User: The target is a DJ-1/PfpI family protein from Corynebacterium.

Target sequence: MFDFSNDEVKKAFAYFADNDKIVSVVCHGPCGLLDVTLANGAKLLDDRTVTGYSWTEEKLANRTDEVPFSLEDKLREQAGEYTTAKIPMTKHVVVDGNLITGQNPTSAAGVGEAVLKVVG

Starting minibinder: GEEEAEEFPVKSIEEVLEEVNELYAATGNEEVYRSLKKLVKVLEEVKKMGKEVLTVYSTNKGKYPEIIIFVLN

Structure prediction before any mutation:
């Protein structure tokens, strides 16, 4: 069973980030980036610019009672910067070195394009 | 490898496409469907470049996707 908040996912993120691999997430996938500590003791999200599924989008989808926390709030707390598209459910992709994030499922193609450019 | 698959549930392209189809069936959202299909096509292209791609994908029973992609050199 997959659970983006579990320790095995966090260990995988830390391992791949520590080894300069491409780490990309879409929609709610950024919840796996939360509370990830790298081998040197720093947080993965320290000073990073990211996006992820916004609280406005949760409200528009009527899912605010179905999620355990606001992903947006957690990302704003832990990342250096959290950005979103001006219009909910429109494409928004952020590339920060090898860390690529897409705000919503509409952004998935854009994340794929960004991955392709980074591998290059 | 094989031990990584048990601790970190990697999905094959076929499994990811099944999840994408399930989300479309649940939501009817053609824009999301096309976006996810394009993502899959791009990941296949990355694999053709000789990169190893690990995909973890869940639609949470058709509600919302949680997508993680690792590209290993």
């Amino acid at each position: 069973m997959f659970d983006f908040s579990n320790d095995e996912v966090k260990k995988a993120f830390a391992y791949f980030a520590d080894n300069d691999k491409i780490v990309s997430v879409v929609c709610h996938g950024p919840c796996g980036l939360l509370d990830v500590t790298l081998a040197n003791g720093a947080k993965l999200l320290d000073d990073r610019t990211v996006t992820g599924y916004s609280w406005t989008e949760e409200k528009l989808a009527n899912r605010t009672d179905e999620v355990p926390f606001s992903l947006e709030d957690k990302l704003r707390e832990q990342a250096g910067e959290y950005t979103t598209a001006k219009i909910p459910m429109t494409k928004h992709v952020v590339v920060d070195g090898n860390l690529i994030t897409g705000q919503n499922p509409t952004s998935a193609a854009g994340v794929g394009e960004a991955v392709l450019k980074v591998v290059g | 490898g094989e031990e990584e698959a048990e601790e970190f549930p990697v999905k094959s392209i076929e499994e990811v496409l099944e999840e994408v189809n399930e989300l479309y069936a649940a939501t009817g959202n053609e824009e999301v469907y096309r976006s996810l299909k394009k993502l899959v096509k791009v990941l296949e292209e990355v694999k053709k470049m000789g990169k190893e791609v690990l995909t973890v994908y869940s639609t949470n029973k058709g509600k919302y996707p949680e997508i993680i992609i690792f590209v290993l050199n």

Where does the binder sit?

Reply: Its second strand pairs with the target's backbone from Ile22 to His28, with side chains reaching target Phe4, Phe13 and Phe16. Its second helix lies along the target's helical stretch from Pro105 to Val119. All structures and binding effects here come from computation, not experiment. Each trial is compared with the parent sequence, the best design up to that point.

User: What do S35I, E45R and E66T do together?

Reply: They are predicted to be very harmful. In the parent sequence, binder Ser35 hydrogen-bonds to the target backbone around Pro105 to Ala109, Glu45 grazes target Leu116, and Glu66 rests against target Phe4 and His28. Isoleucine lacks serine's hydroxyl, which may matter, but the variant cannot be placed reliably, so its contacts are unknown.

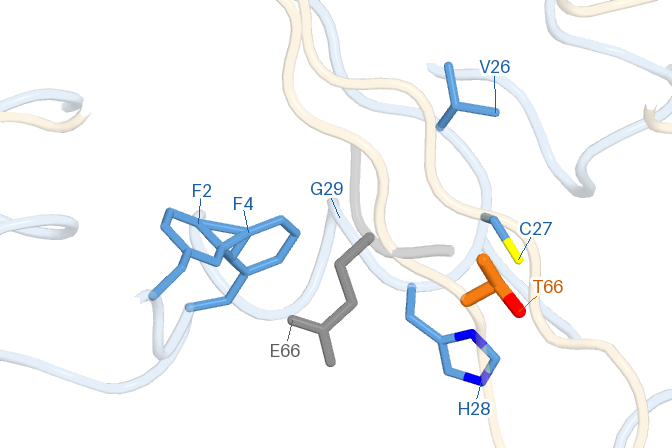
E66T is overlaid on the parent's pose near target Phe4 and His28, with the old side chain gray, the new one orange and target residues blue. Throughout, dashed lines are the polar contacts of just the one model drawn; the text counts only contacts that most of the models share.

User: What about the substitution F8M?

Reply: It is predicted to be harmless, though no improvement, so the parent sequence stays. In this binder loop, methionine touches target Val9 and Ala12 as phenylalanine does, suggesting that the patch needs no aromatic ring.

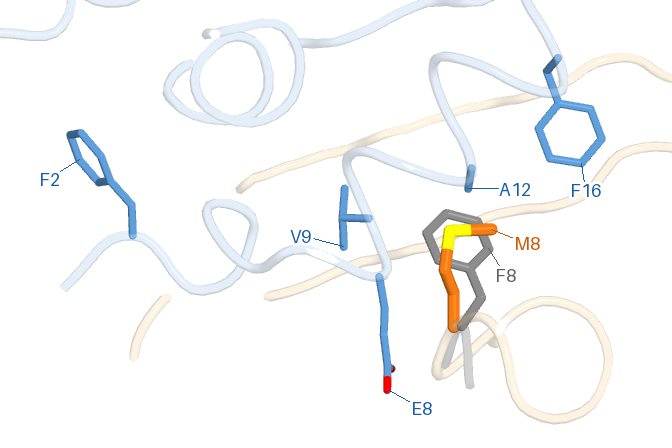
F8M is shown beside target Val9 and Ala12.

User: And E7D, P9I and L36V?

Reply: That variant is expected to be a weaker binder. Binder Glu7 sits near the like-charged target Glu8, whereas Asp7 has no lasting contact, nor does either residue at position 9. Binder Leu36 grazes target Ala108, and valine grazes Pro105 too. These contacts do not explain the decline.

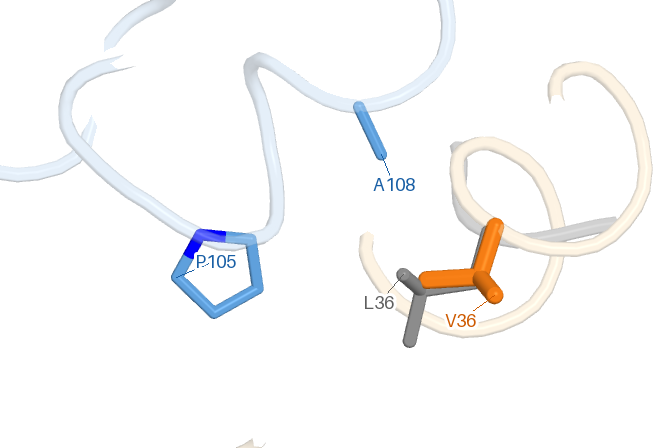
L36V is shown with target Pro105 and Ala108.

User: How do L39Q, Y64F and E66R fare?

Reply: Together they are predicted to be harmful. Binder Gln39 keeps leucine's contact with target Ala108, but Phe64 gives up tyrosine's contacts with target His28 and Arg63. Binder Arg66 leaves target Phe4 and His28 and only brushes Asp3. The strand seems less well seated, though no single substitution can be blamed.

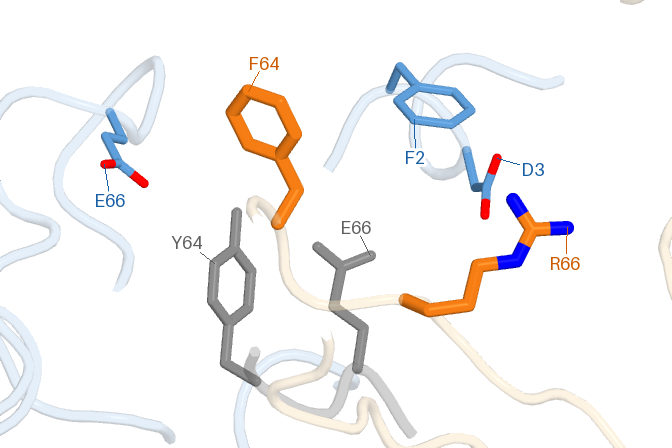
E66R and Y64F appear near target Phe2, Asp3 and Glu66, with the old binder overlaid on the new pose.

User: What does I67V do?

Reply: It is predicted to be harmless, and is not kept. Both residues pair with the backbone of target Val26 and nestle against it, so isoleucine's extra carbon appears dispensable.

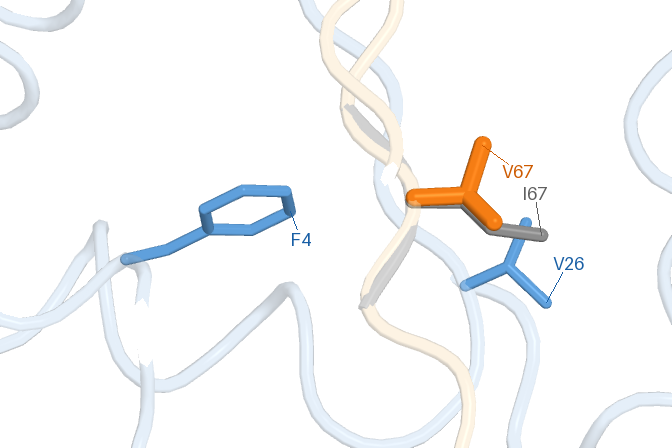
I67V is shown with target Phe4 and Val26.

User: What about P65L?

Reply: This substitution is predicted to be helpful, and it enters the parent sequence. Like proline, binder Leu65 touches target Pro105 and pairs with the backbone of His28, but it adds further hydrogen bonding to His28. Leucine has the backbone NH that proline lacks, which plausibly suits a pairing strand. Other contacts shift too, with binder Tyr24 reaching target Pro105 and binder Leu54 leaving target Phe16.

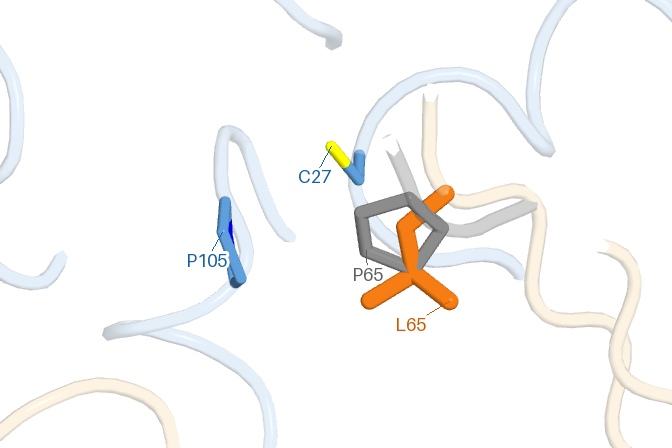
P65L is shown beside target Cys27 and Pro105.

User: What happens with V42N, E66A and V71I?

Reply: The result is expected to be a weaker binder. Polar Asn42 on the binder helix keeps valine's contacts with target Gly112 and Leu116 but loses Glu113. Binder Ala66 loses glutamate's contacts with target Phe2 to Phe4 and His28. Binder position 71 trades pairing with target Ile22 for contact with Phe16. The whole pose changes, obscuring individual effects.

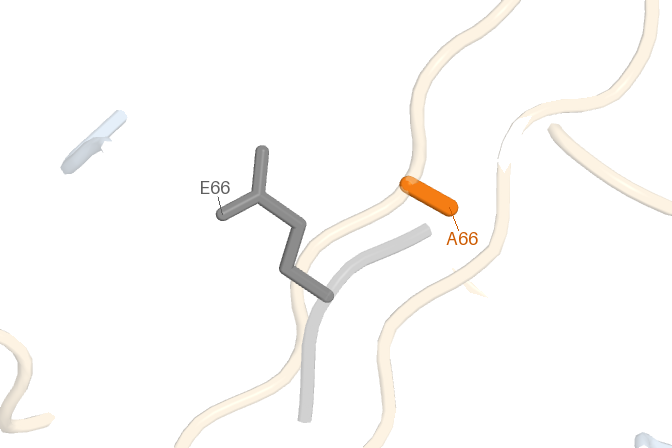
E66A is shown with the old binder overlaid on the new pose and no target residue close enough to draw.

User: And V42L, K51Y and S58H?

Reply: The result is expected to be a stronger binder, and all three carry forward. Binder Leu42 lies against target Gly112 and Glu113, without valine's Leu116 contact. Binder Tyr51 touches target Val119, as lysine does, and adds a hydrogen bond to its backbone. Binder His58 only grazes target Met1, giving up serine's contacts with Asp3 and Phe4. Leucine may fill the room beside glycine and tyrosine may anchor the loop, but this trial cannot separate them.

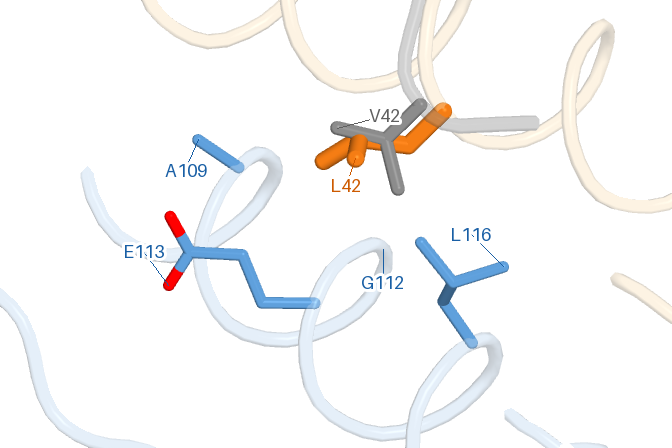
V42L is shown among target Ala109, Gly112, Glu113 and Leu116.

User: How does I68Y fare?

Reply: It is predicted to be harmful. Binder Ile68 fits against target Phe13 and Val25, while tyrosine keeps Phe13 but exchanges Val25 for Val9 and Gly29. Binder Leu54 also loses target Phe16, so the long, polar-tipped ring may be displacing its neighbors.

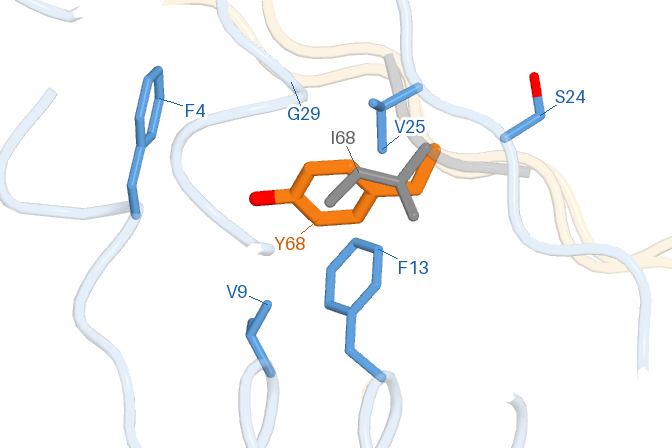
I68Y is shown with target Val9, Phe13, Val25 and Gly29.

User: What does E66A do alone?

Reply: Alone it is predicted to be harmless, and the parent sequence keeps glutamate. Alanine retains target His28 while losing Phe2 and Phe4, so those aromatic contacts seem optional. This points toward V42N or V71I in the earlier combination, although the parent sequence differs.

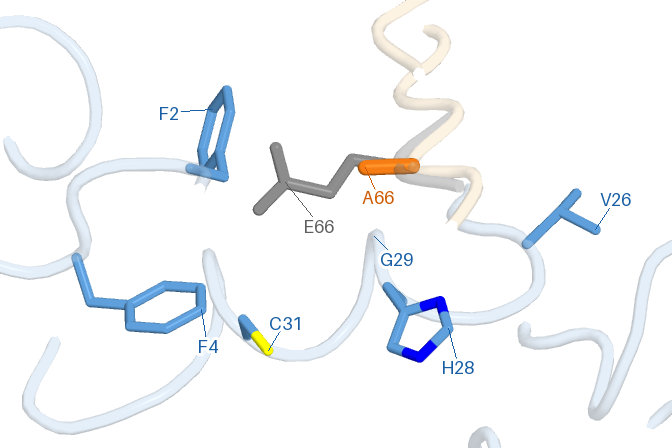
E66A is shown near target Phe2, Phe4 and His28.

User: What about E6H, P9F and E66D?

Reply: This set is predicted to be harmful. Binder position 6 has no stable contact either way, and position 9 moves from target Phe2 to Ala12, which binder Phe8 loses. Binder Asp66 keeps only target His28. Since alanine sheds the same contacts harmlessly, the altered loop or aspartate's own chemistry is a likelier cause.

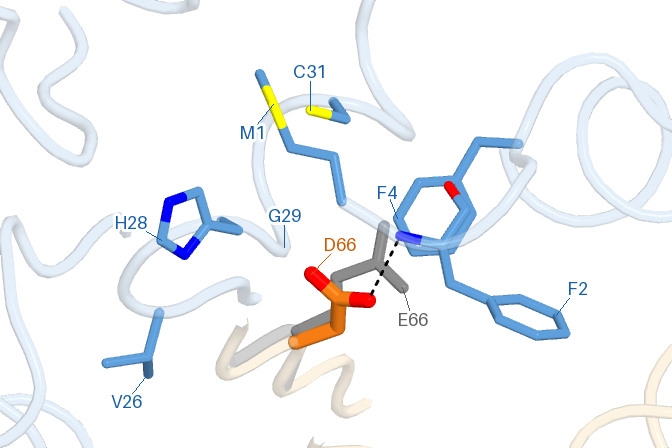
E66D is shown near target Phe2, Phe4 and His28.

User: And F8I, K63R and L72M?

Reply: Predicted binding is about the same, and none is kept. Binder Ile8 retains target Ala12 but not Val9. Binder Arg63 preserves lysine's salt bridge to target Glu66 and backbone hydrogen bond to target Arg63. Binder Met72, like leucine, meets target Phe16 and Lys21. Conserving charge and hydrophobic character seems sufficient here.

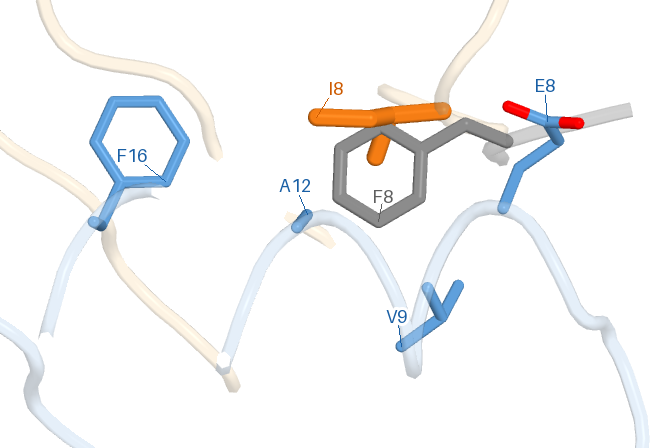
F8I is shown beside target Val9 and Ala12.

User: What do E2A, L39A and Y51W do?

Reply: The variant is expected to be a much weaker binder. Binder position 2 has no lasting contact before or after, and Ala39 still touches target Ala108, with less bulk than leucine. Binder Trp51 stays against target Val119 but loses tyrosine's hydrogen bond. Either thinner packing or the missing bond could contribute.

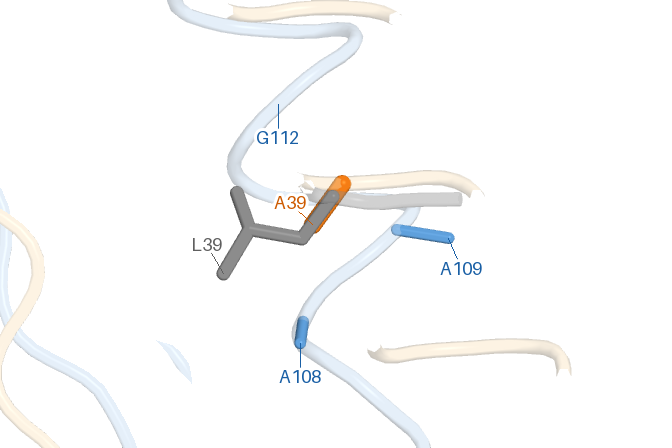
L39A is shown with target Ala108, Ala109 and Gly112.

User: How about A5S?

Reply: It is predicted to be harmless, and is not adopted. Binder Ala5 has no steady partner and serine only brushes target Glu8, consistent with a peripheral position.

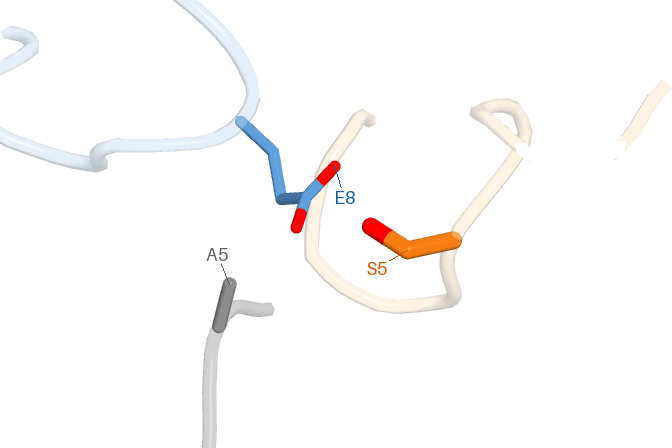
A5S appears near target Glu8, with the old binder overlaid on the new pose.

User: What does F70M do?

Reply: This substitution is predicted to be very harmful. Binder Phe70 sits among target Ala12, Phe13, Phe16 and Val23. Methionine no longer reaches Val23, and binder Leu54 and Ile68 lose target Phe16 and Val25, respectively. A broad, rigid ring probably fills this hydrophobic pocket better than a flexible chain.

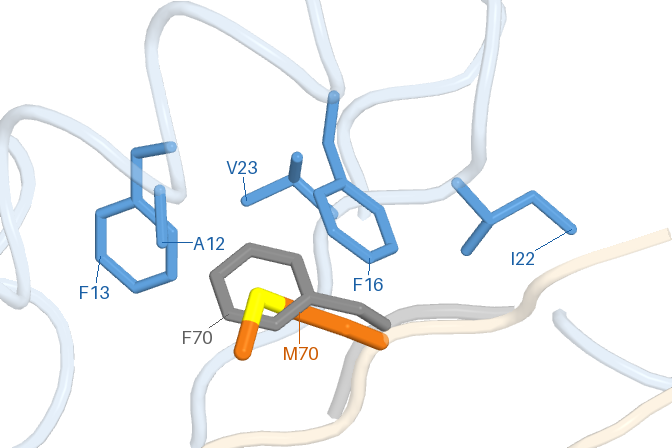
F70M is shown among target Ala12, Phe13, Phe16 and Val23.

User: And I69Y?

Reply: It is expected to give a weaker binder. Both residues make the same backbone hydrogen bonds with target Ser24, so direct contacts offer no explanation. The larger ring may fit poorly within the binder itself.

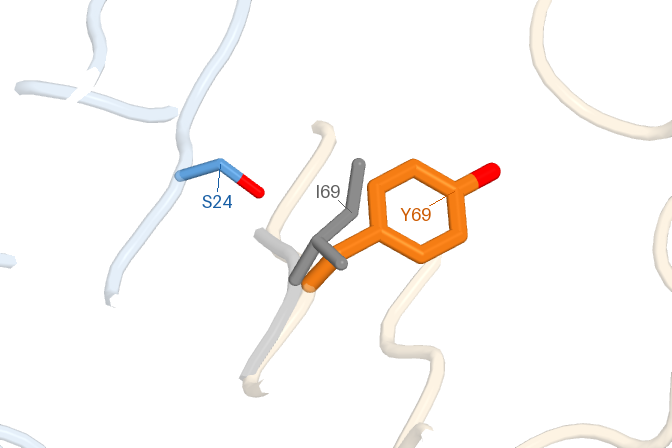
I69Y is shown beside target Ser24.

User: What about Y51D?

Reply: It is predicted to be very harmful. Binder Tyr51 lies against target Val119 and hydrogen-bonds to its backbone, whereas aspartate scarcely reaches it. A short, negative side chain probably suits neither the hydrophobic valine nor the carbonyls at a helix end.

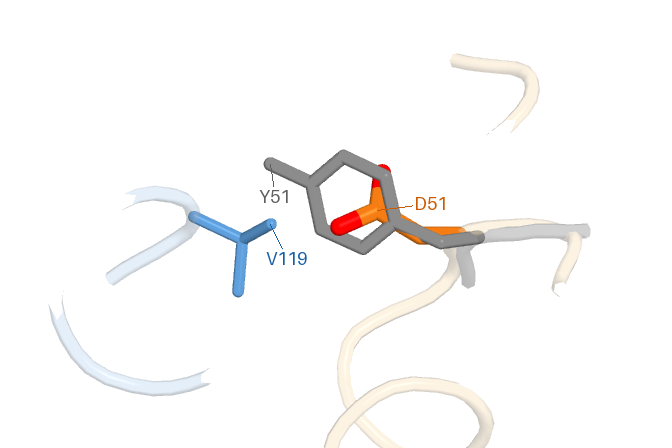
Y51D is shown beside target Val119.

User: Which design is best overall?

Reply: The one carrying V42L, K51Y, S58H and P65L. It is expected to be a much stronger binder than the starting design, and its interface is modelled with confidence.

Final sequence: GEEEAEEFPVKSIEEVLEEVNELYAATGNEEVYRSLKKLVKLLEEVKKMGYEVLTVYHTNKGKYLEIIIFVLN

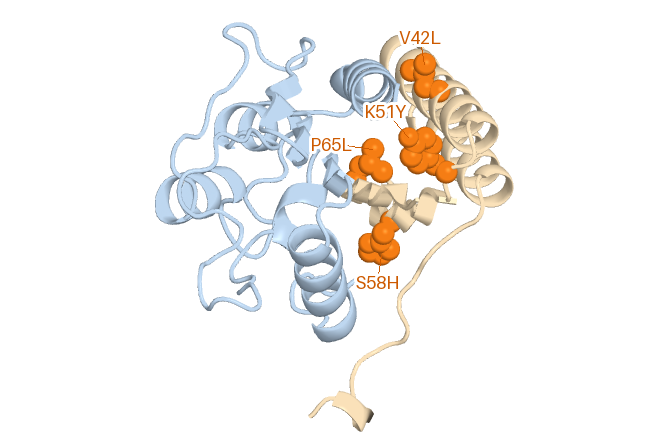
The final complex shows the target in pale blue and the binder in pale orange, with substituted side chains as orange spheres.

User: What does this target want from a binder?

Reply: The predictions favor a strand whose positions 65, 67, 69 and 71 pair with target His28, Val26, Ser24 and Ile22. On that strand they prefer leucine to proline at 65, isoleucine to tyrosine at 68 and 69, and especially phenylalanine to methionine at 70, facing target Phe13 and Phe16.

Along the target helix, they favor binder Tyr51, which offers both packing and a hydrogen bond to target Val119, and they strongly disfavor aspartate there. Binder Ser35 for hydrogen bonding, Leu39 and Leu42 for packing, and Pro9 in the loop also look worth keeping, though that evidence comes only from combined substitutions.

The predictions leave more freedom elsewhere in the binder, tolerating serine at 5, methionine or isoleucine at 8, arginine at 63, alanine at 66, valine at 67 and methionine at 72.